# Fitting a minibinder to a bacterial β-sheet

An exposed β-sheet poses a mixed chemical problem: its backbone edges need hydrogen-bond partners, while its face offers greasy side chains among charged ones. Here the sheet belongs to a DUF3574 domain-containing protein from *Filimonas lacunae*, and the binder is a 92-residue miniprotein.

Target sequence: MKTINRAFGLLLACVILGSCTVMQRTDLFLGRDIPGGGHVSDKDWKNFADSVITPRFPDGYTEWAAQGKWMDTQTHQTIAEDTKVVTFIGKRGKAHRAVVDTVVRAYMQRFQQQAVLQLCSKPGVQFLYNK

Starting binder: MSVISLIPEGNEETEFKIRLIDSEKRRRLKESFKEFVREQVAKEFNVSESEIRVYVREDGEELRVKISARRKFSGEFDDSFFSAIFAWVRAQ

Structure prediction before any mutation:
């Protein structure tokens, strides 16, 4: 167990003091439909995650499958699309944004994606170690 | 699941962005996207659209979106909400 991460709690407290580094939560929403009729398979996803995501976030990240649904108000038809959602937590700043941007660009290039949604928020995260 | 609160005139706002590389689509969708997001937020929290402010700014290949409210609401956005927004953009 690393004890050096007690600074994470201090970083959150130091936001109040106005001189602290703030943690950032980033969620990426990655479409699985490929323009032209293809699909990002589970194998394709695993390959991408193992080769691109994991090396850049070796301390971990969360992923889950989601489905985006909305109703077309003109036709009252429900539209649905499969997505992968990946959650990263890291120190707010240029380094974090650059690493996330690298993942986004790589995904878009590999799977010919036209769009990616990125959600940025302040995490309600506390690292607890046998206290 | 993402935890996001609406804060009136707030220091804390929900912000997200969509990288959308087709510049014609990005320009074409800016206003309809703003309207769709406002509608979906109002629906999510069961409030009038007039309570919701949505700002959309084009920044390079991105549409950057900020959501705020005229008053504080209790509740959270979840990933299904953002998945629906994303699916709508992709369908346009």
């Amino acid at each position: 167990m690393k004890t050096i991460n007690r600074a994470f709690g201090l970083l959150l407290a130091c936001v109040i003091l106005g001189s602290c580094t703030v943690m950032q939560r980033t969620d990426l929403f990655l479409g699985r439909d490929i323009p032209g009729g293809g699909h990002v398979s589970d194998k394709d996803w695993k390959n991408f995650a193992d080769s691109v995501i994991t090396p850049r976030f070796p301390d971990g990240y969360t992923e889950w499958a989601a489905q985006g649904k909305w109703m077309d108000t003109q036709t009252h038809q429900t539209i649905a699309e499969d997505t992968k959602v990946v959650t990263f937590i890291g120190k707010r700043g240029k380094a974090h944004r650059a690493v996330v941007d690298t993942v986004v660009r790589a995904y878009m290039q590999r799977f010919q994606q036209q769009a990616v949604l990125q959600l940025c928020s302040k995490p309600g995260v506390q690292f607890l170690y046998n206290k | 699941m993402s935890v996001i609160s609406l804060i009136p005139e707030g220091n804390e706002e929900t912000e997200f962005k969509i990288r959308l590389i087709d510049s014609e689509k990005r320009r074409r969708l800016k206003e309809s996207f703003k309207e769709f997001v406002r509608e979906q937020v109002a629906k999510e929290f069961n409030v009038s659209e007039s309570e919701i402010r949505v700002y959309v700014r084009e920044d390079g290949e991105e549409l950057r979106v900020k959501i705020s409210a005229r008053r504080k609401f209790s509740g959270e956005f979840d990933d299904s909400f953002f998945s629906a927004i994303f699916a709508w953009v992709r369908a346009q």

All structures and outcomes here are computed predictions, not measurements.

The binder's first strand initially pairs with the target's backbone at Val116, Gln118 and Cys120, while its second helix lies across target Phe29, Gly68, Trp70 and Leu117. Each mutant is made from the working design, the best so far, and compared with it.

## Asp22→Gln and Trp88→Phe

Binder Asp22, in a loop, grazes target Gln114, and helical Trp88 rests against target Trp70. Against the working design, this mutant is predicted to lose heavily on binding and is dropped.

No reliable pose emerges. The smaller ring may cover Trp70 poorly, but either edit could be responsible.

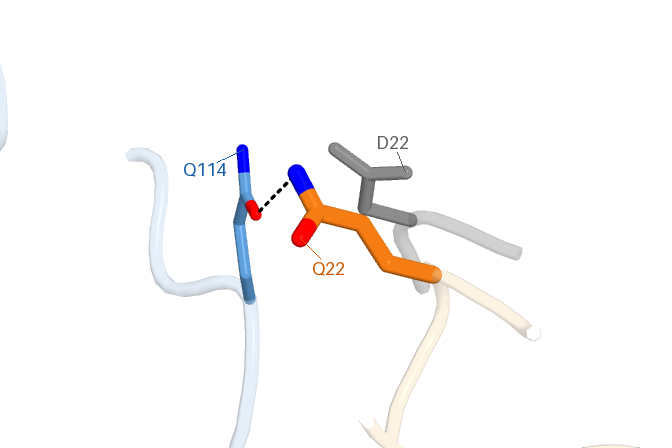
Asp22→Gln beside target Gln114, with the old side chain gray, the new one orange and target residues blue. Throughout, dashed lines are the polar contacts of just the one model drawn; the description keeps to bonds found in a majority of the models.

## Ser80→Glu and Ala84→Ser

In the binder's second helix, Ser80 has no steady partner, and Ala84 skims target Gly68, Lys69 and Trp70. The mutant is predicted to be the stronger binder and becomes the working design.

The pose shifts. Ser84 settles against target Gly68 and Lys69, hydrogen-bonding to the latter's backbone, while Glu80 brushes Gln67 and Gly68. Binder Ser83 gains a hydrogen bond to target Thr83. A small hydroxyl plausibly suits this exposed backbone, though neither edit is tested alone.

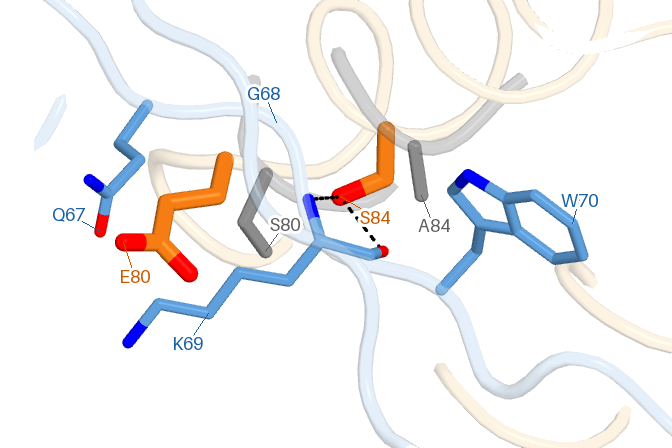
Ala84→Ser and Ser80→Glu with target Gln67, Gly68, Lys69 and Trp70.

## Phe77→Ala and Ala87→Phe

Binder Phe77, in a loop, makes no lasting target contact, while Ala87 sits against target Gly68. The predicted binding is far looser, so both edits are discarded.

The complex has no dependable pose. A phenyl ring probably cannot fit where the helix lies so close to glycine, although losing Phe77 may also matter.

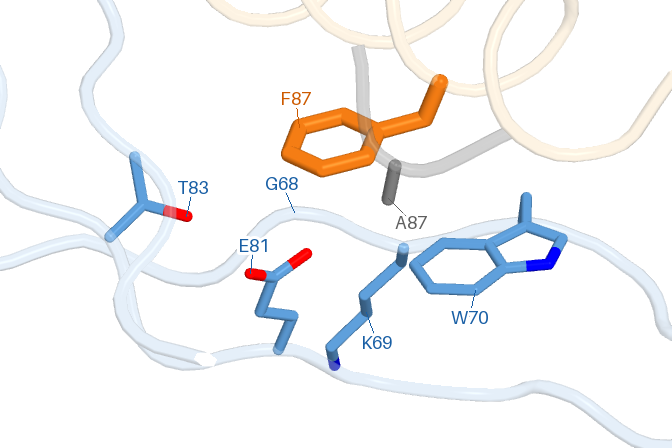
Ala87→Phe with target Gly68, Lys69, Trp70, Glu81 and Thr83.

## Ser74→Trp and Phe77→Glu

Neither of these binder loop residues steadily touches the target. The mutant is modelled as a worse binder and is set aside.

The new side chains also find no partner, yet the pose moves, and binder Ser2, Ile4 and Ser83 lose contacts while Asp79 and Ala87 gain them. The effect seems indirect, perhaps through the loop's shape.

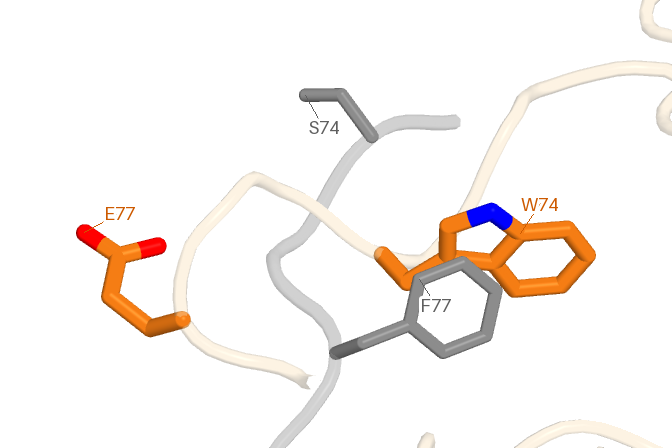
Phe77→Glu and Ser74→Trp, with the old binder overlaid on the new pose and no target residue near enough to draw.

## Gly10→Asp and Ile85→Leu

Binder Gly10 has no regular target contact, and Ile85 just reaches target Leu117. The mutant is expected to tie on binding, so the working design stands.

Neither new residue holds a contact, suggesting that the light touch on Leu117 contributes little here.

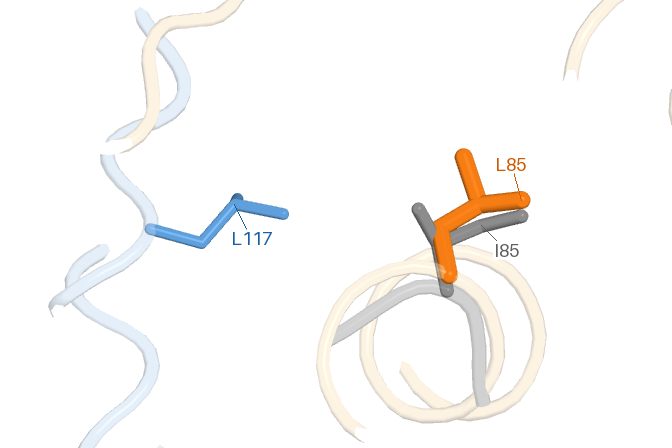
Ile85→Leu beside target Leu117.

## Met1→Val and Ile7→Phe

Both residues lie in the binder's opening loop, without steady partners. Predicted binding is neither stronger nor weaker, and the edits are not kept.

Val1 grazes target Trp64 and Phe7 finds nothing, so the new ring apparently has no target surface to cover.

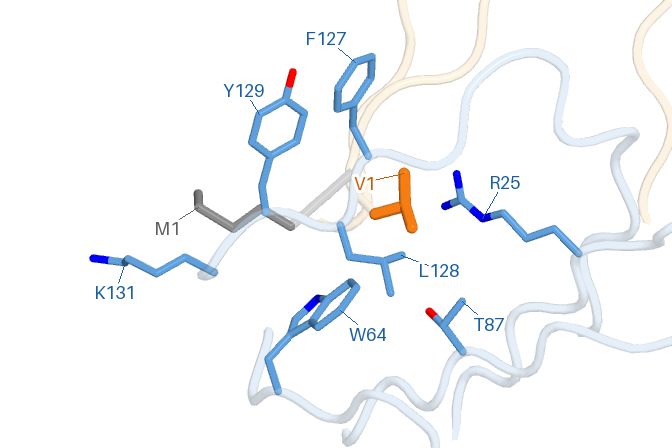
Met1→Val with target residues including Arg25, Trp64 and Tyr129.

## Ile18→Val and Asp79→Pro

On the binder's pairing strand, Ile18 leans on target Leu117. Asp79, just before the second helix, now only brushes target Trp64. This mutant is predicted to bind more tightly and becomes the working design.

Val18 keeps the Leu117 contact, binder Ile85 joins it, and Pro79 packs against Trp64, although binder Ser2 and Ile4 let go. Proline's nonpolar ring should suit tryptophan better than a carboxylate does, and may steady the helix's start. Val18 could share the credit.

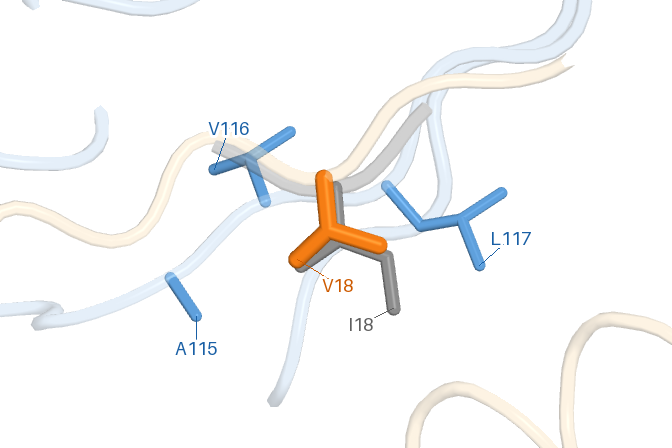
Ile18→Val with target Ala115, Val116 and Leu117.

## Glu9→Asp and Glu61→Asp

Binder Glu9 has no steady partner, and Glu61 lightly touches target Arg105. The mutant is expected to bind about as well as the working design, which stays.

Neither shorter acid keeps a target contact, so the brush with Arg105 seems dispensable.

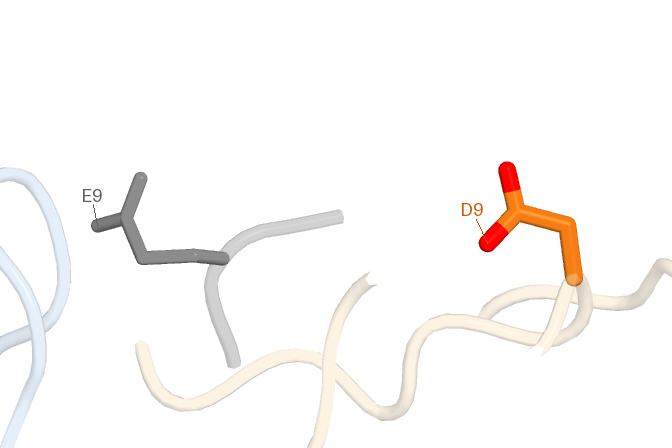
Glu9→Asp, with the old binder overlaid on the new pose and no target residue close enough to show.

## Ser5→Pro and Arg90→Phe

Binder Ser5 skims target Arg25 and Gln126. Arg90 forms a salt bridge with target Glu81 and hydrogen bonds to Gln113 and the Asp33 backbone. The mutant loses on computed binding and is dropped.

Pro5 has no steady contact. Phe90 lies against target Asp33, Pro35 and Glu81 but can supply neither charge nor side-chain hydrogen bonds, the likeliest cost. Binder Phe86 also loses contact with target Phe29 and Leu30.

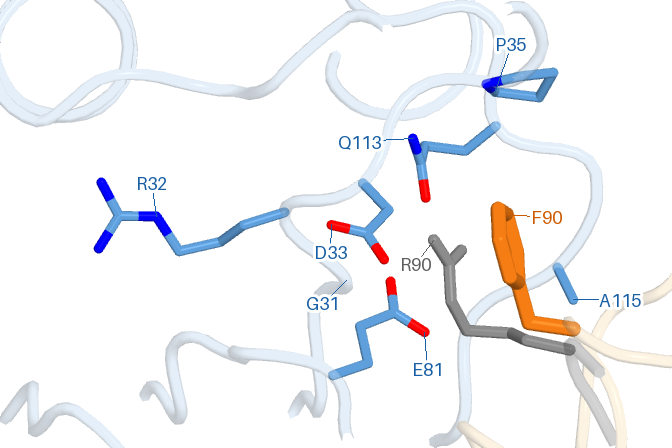
Arg90→Phe with target residues including Asp33, Pro35, Glu81 and Gln113.

## Ser83→Ala and Phe86→Asn

Binder Ser83 now only grazes its neighbors, including target Phe29 and Thr83. Phe86 packs broadly against target Phe29, Leu30, Thr83 and Ala115 through Leu117. The mutant is predicted to bind more strongly and takes over as the working design.

Asn86 hydrogen-bonds to the backbones of target Phe29 and Leu117, Ala83 packs against Phe29 and Thr83, and binder Arg90 reaches the backbone of target Ala115. A site that looks greasy can hide backbone groups that an amide satisfies and a ring cannot. That may explain the gain, though Ala83 could contribute.

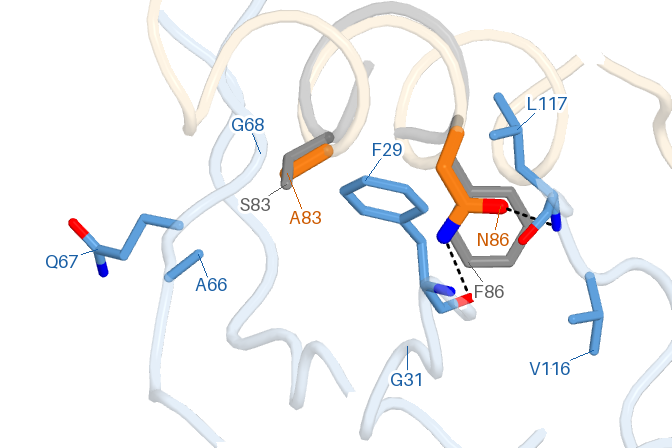
Phe86→Asn and Ser83→Ala with target residues including Phe29, Gly31 and Leu117.

## Ala83→Gln and Arg90→Ser

Binder Ala83 nestles against target Phe29 and Thr83, while Arg90 holds its polar network around target Glu81. Modelled binding is far looser, and the mutant is rejected.

No trustworthy pose remains. Glutamine may crowd a tight spot, and serine is too short and uncharged to replace arginine. The two effects cannot be separated.

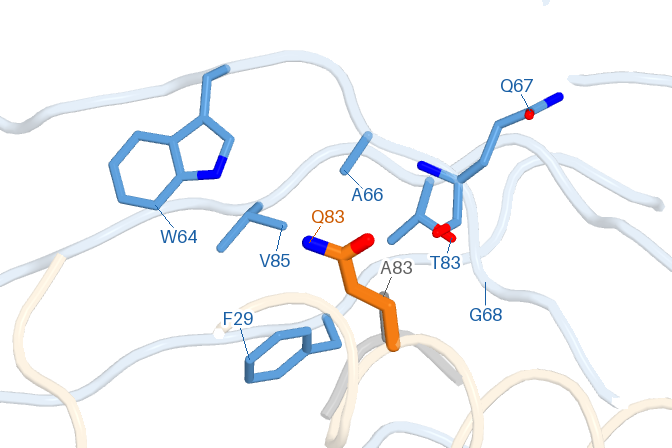
Ala83→Gln with target residues including Phe29, Gly68 and Thr83.

## Ala87→Ser and Arg90→Lys

Binder Ala87 touches target Gly68, and Arg90 links target Asp33, Glu81, Gln113 and Ala115. The mutant is modelled as an equally good binder and is not adopted.

Lys90 preserves the salt bridge and the bonds to Asp33 and Gln113, while Ser87 hydrogen-bonds to target Trp70 and Glu81. Binder Ile21 loses its hold on target Gln114, so gains and losses may cancel.

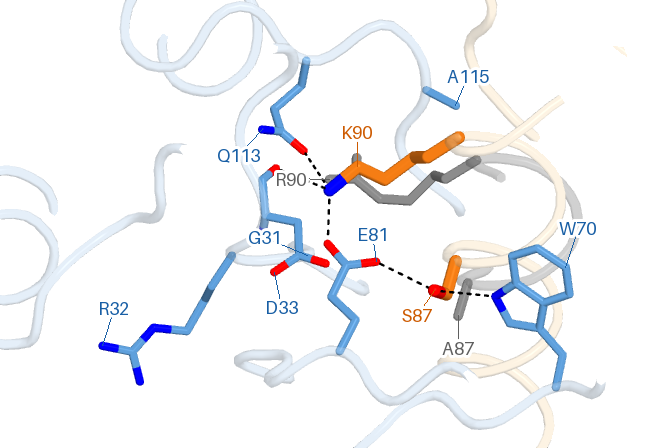
Arg90→Lys and Ala87→Ser with target residues including Asp33, Trp70, Glu81 and Gln113.

## Ser2→Asn and Arg90→Lys

Binder Ser2 has no steady partner by now, while Arg90 pairs with target Glu81. The mutant ties on predicted binding, leaving the working design unchanged.

Asn2 merely brushes target Thr62 and Trp64. Lys90 again keeps the salt bridge, suggesting that either long, positive side chain serves.

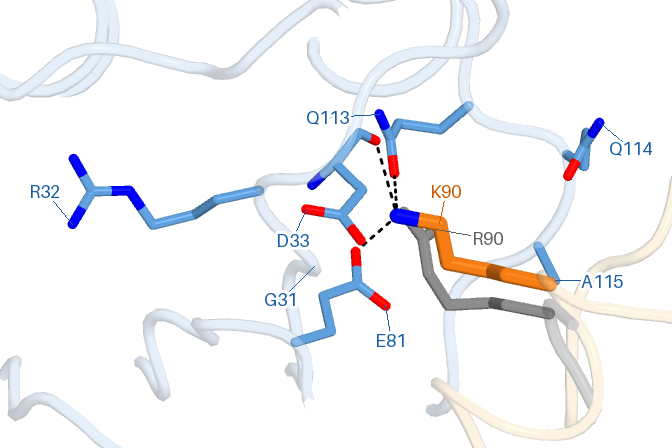
Arg90→Lys with target residues including Asp33, Glu81, Gln113 and Gln114.

## Asp78→Glu and Arg90→Lys

Binder Asp78 makes no lasting target contact, and Arg90 bonds to target Glu81 and its neighbors. Predicted binding is neither stronger nor weaker, so neither edit is retained.

Glu78 stays unpartnered. The pose shifts, yet Lys90 still reaches target Asp33, Glu81 and Gln113, which may be why little changes.

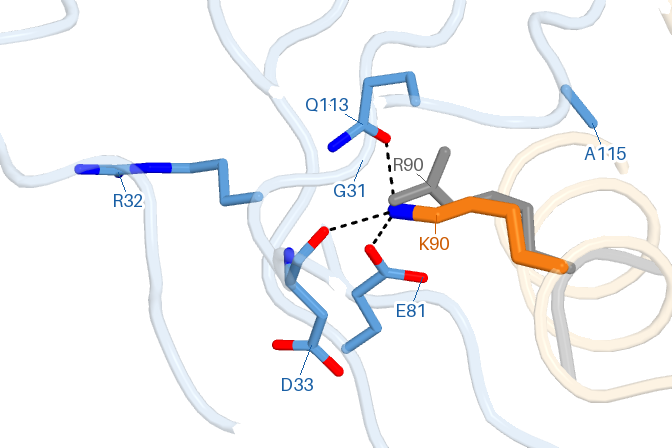
Arg90→Lys with target residues including Gly31, Asp33, Glu81 and Ala115.

## Lys17→Arg and Arg19→Asn

Binder Lys17 and Arg19 pair with the backbones of target Gln118 and Val116, respectively. Arg19 also touches target Met108 and forms a salt bridge with Asp101, despite nearby Arg105. The mutant is predicted to bind more loosely and is discarded.

Strand pairing survives, and Asn19 hydrogen-bonds to Gln118. However, the salt bridge disappears and Arg17 approaches the like-charged target Arg97. Either electrostatic change could explain the decline.

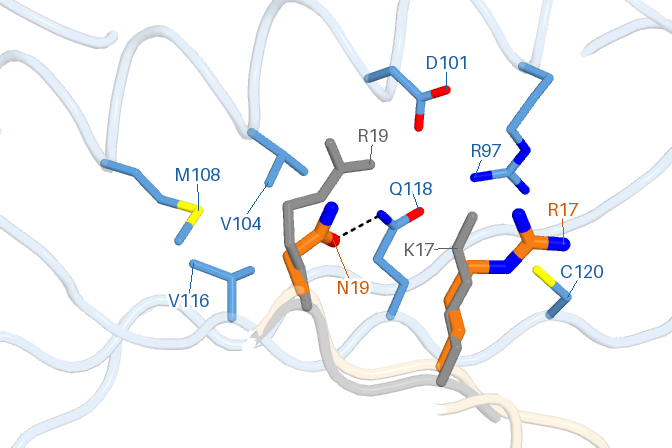
Arg19→Asn and Lys17→Arg with target residues including Arg97, Asp101, Met108 and Gln118.

## Phe82→Met and Trp88→Met

Binder Phe82 covers target Phe29, Leu117 and Leu119, while Trp88 meets target Trp70. The mutant is expected to be a much worse binder and is dropped.

The methionines touch the same residues, so the contacts alone do not explain the loss. Flexible chains may fill these sites less well than flat, rigid rings.

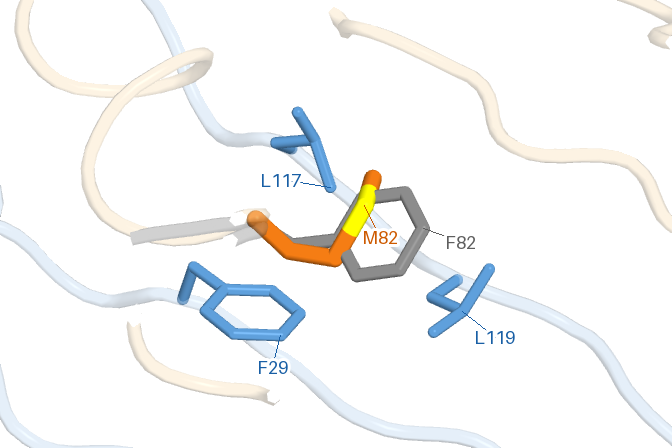
Phe82→Met with target Phe29, Leu117 and Leu119.

## The resulting design

The best design carries Ile18→Val, Asp79→Pro, Ser80→Glu, Ser83→Ala, Ala84→Ser and Phe86→Asn. It is predicted to bind far better than the starting binder, with a confidently modelled interface.

Final binder: MSVISLIPEGNEETEFKVRLIDSEKRRRLKESFKEFVREQVAKEFNVSESEIRVYVREDGEELRVKISARRKFSGEFDPEFFASINAWVRAQ

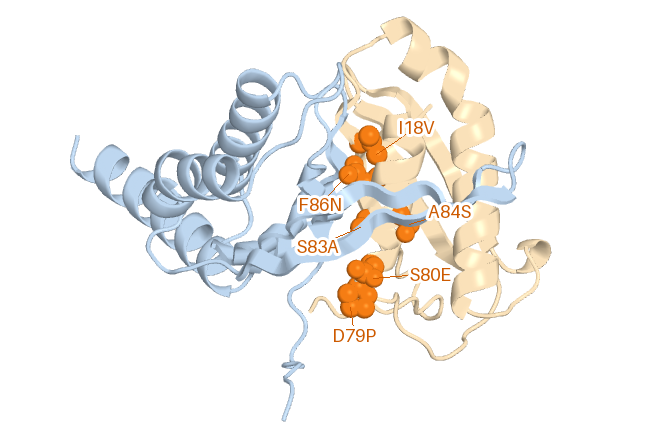
The whole complex, with the target pale blue, the binder pale orange and side chains that differ from the start shown as orange spheres.

## What this target wants

Because the edits come in pairs, preferences at single positions are inferences. The predictions favor a binder strand paired with target Val116 and Gln118, with nonpolar Phe16 and Val18 over target Leu117 and Arg19 reaching target Asp101.

Along the binder's helix, they favor aromatic rings at 82, over target Phe29, Leu117 and Leu119, and at 88, against target Trp70. Proline at 79 suits target Trp64. Positions 83, 84 and 87 appear to need small side chains, with serine at 84 bonding to the target's Lys69 backbone. Asparagine at 86 satisfies the backbones of target Phe29 and Leu117, and arginine or lysine at 90 answers target Glu81.

The predictions argue against bulk at binder positions 83 and 87, removing the positive charge at 19 or 90, and replacing Phe82 or Trp88. Loop edits away from the target offer no predicted gain, and replacing Phe77 may do harm.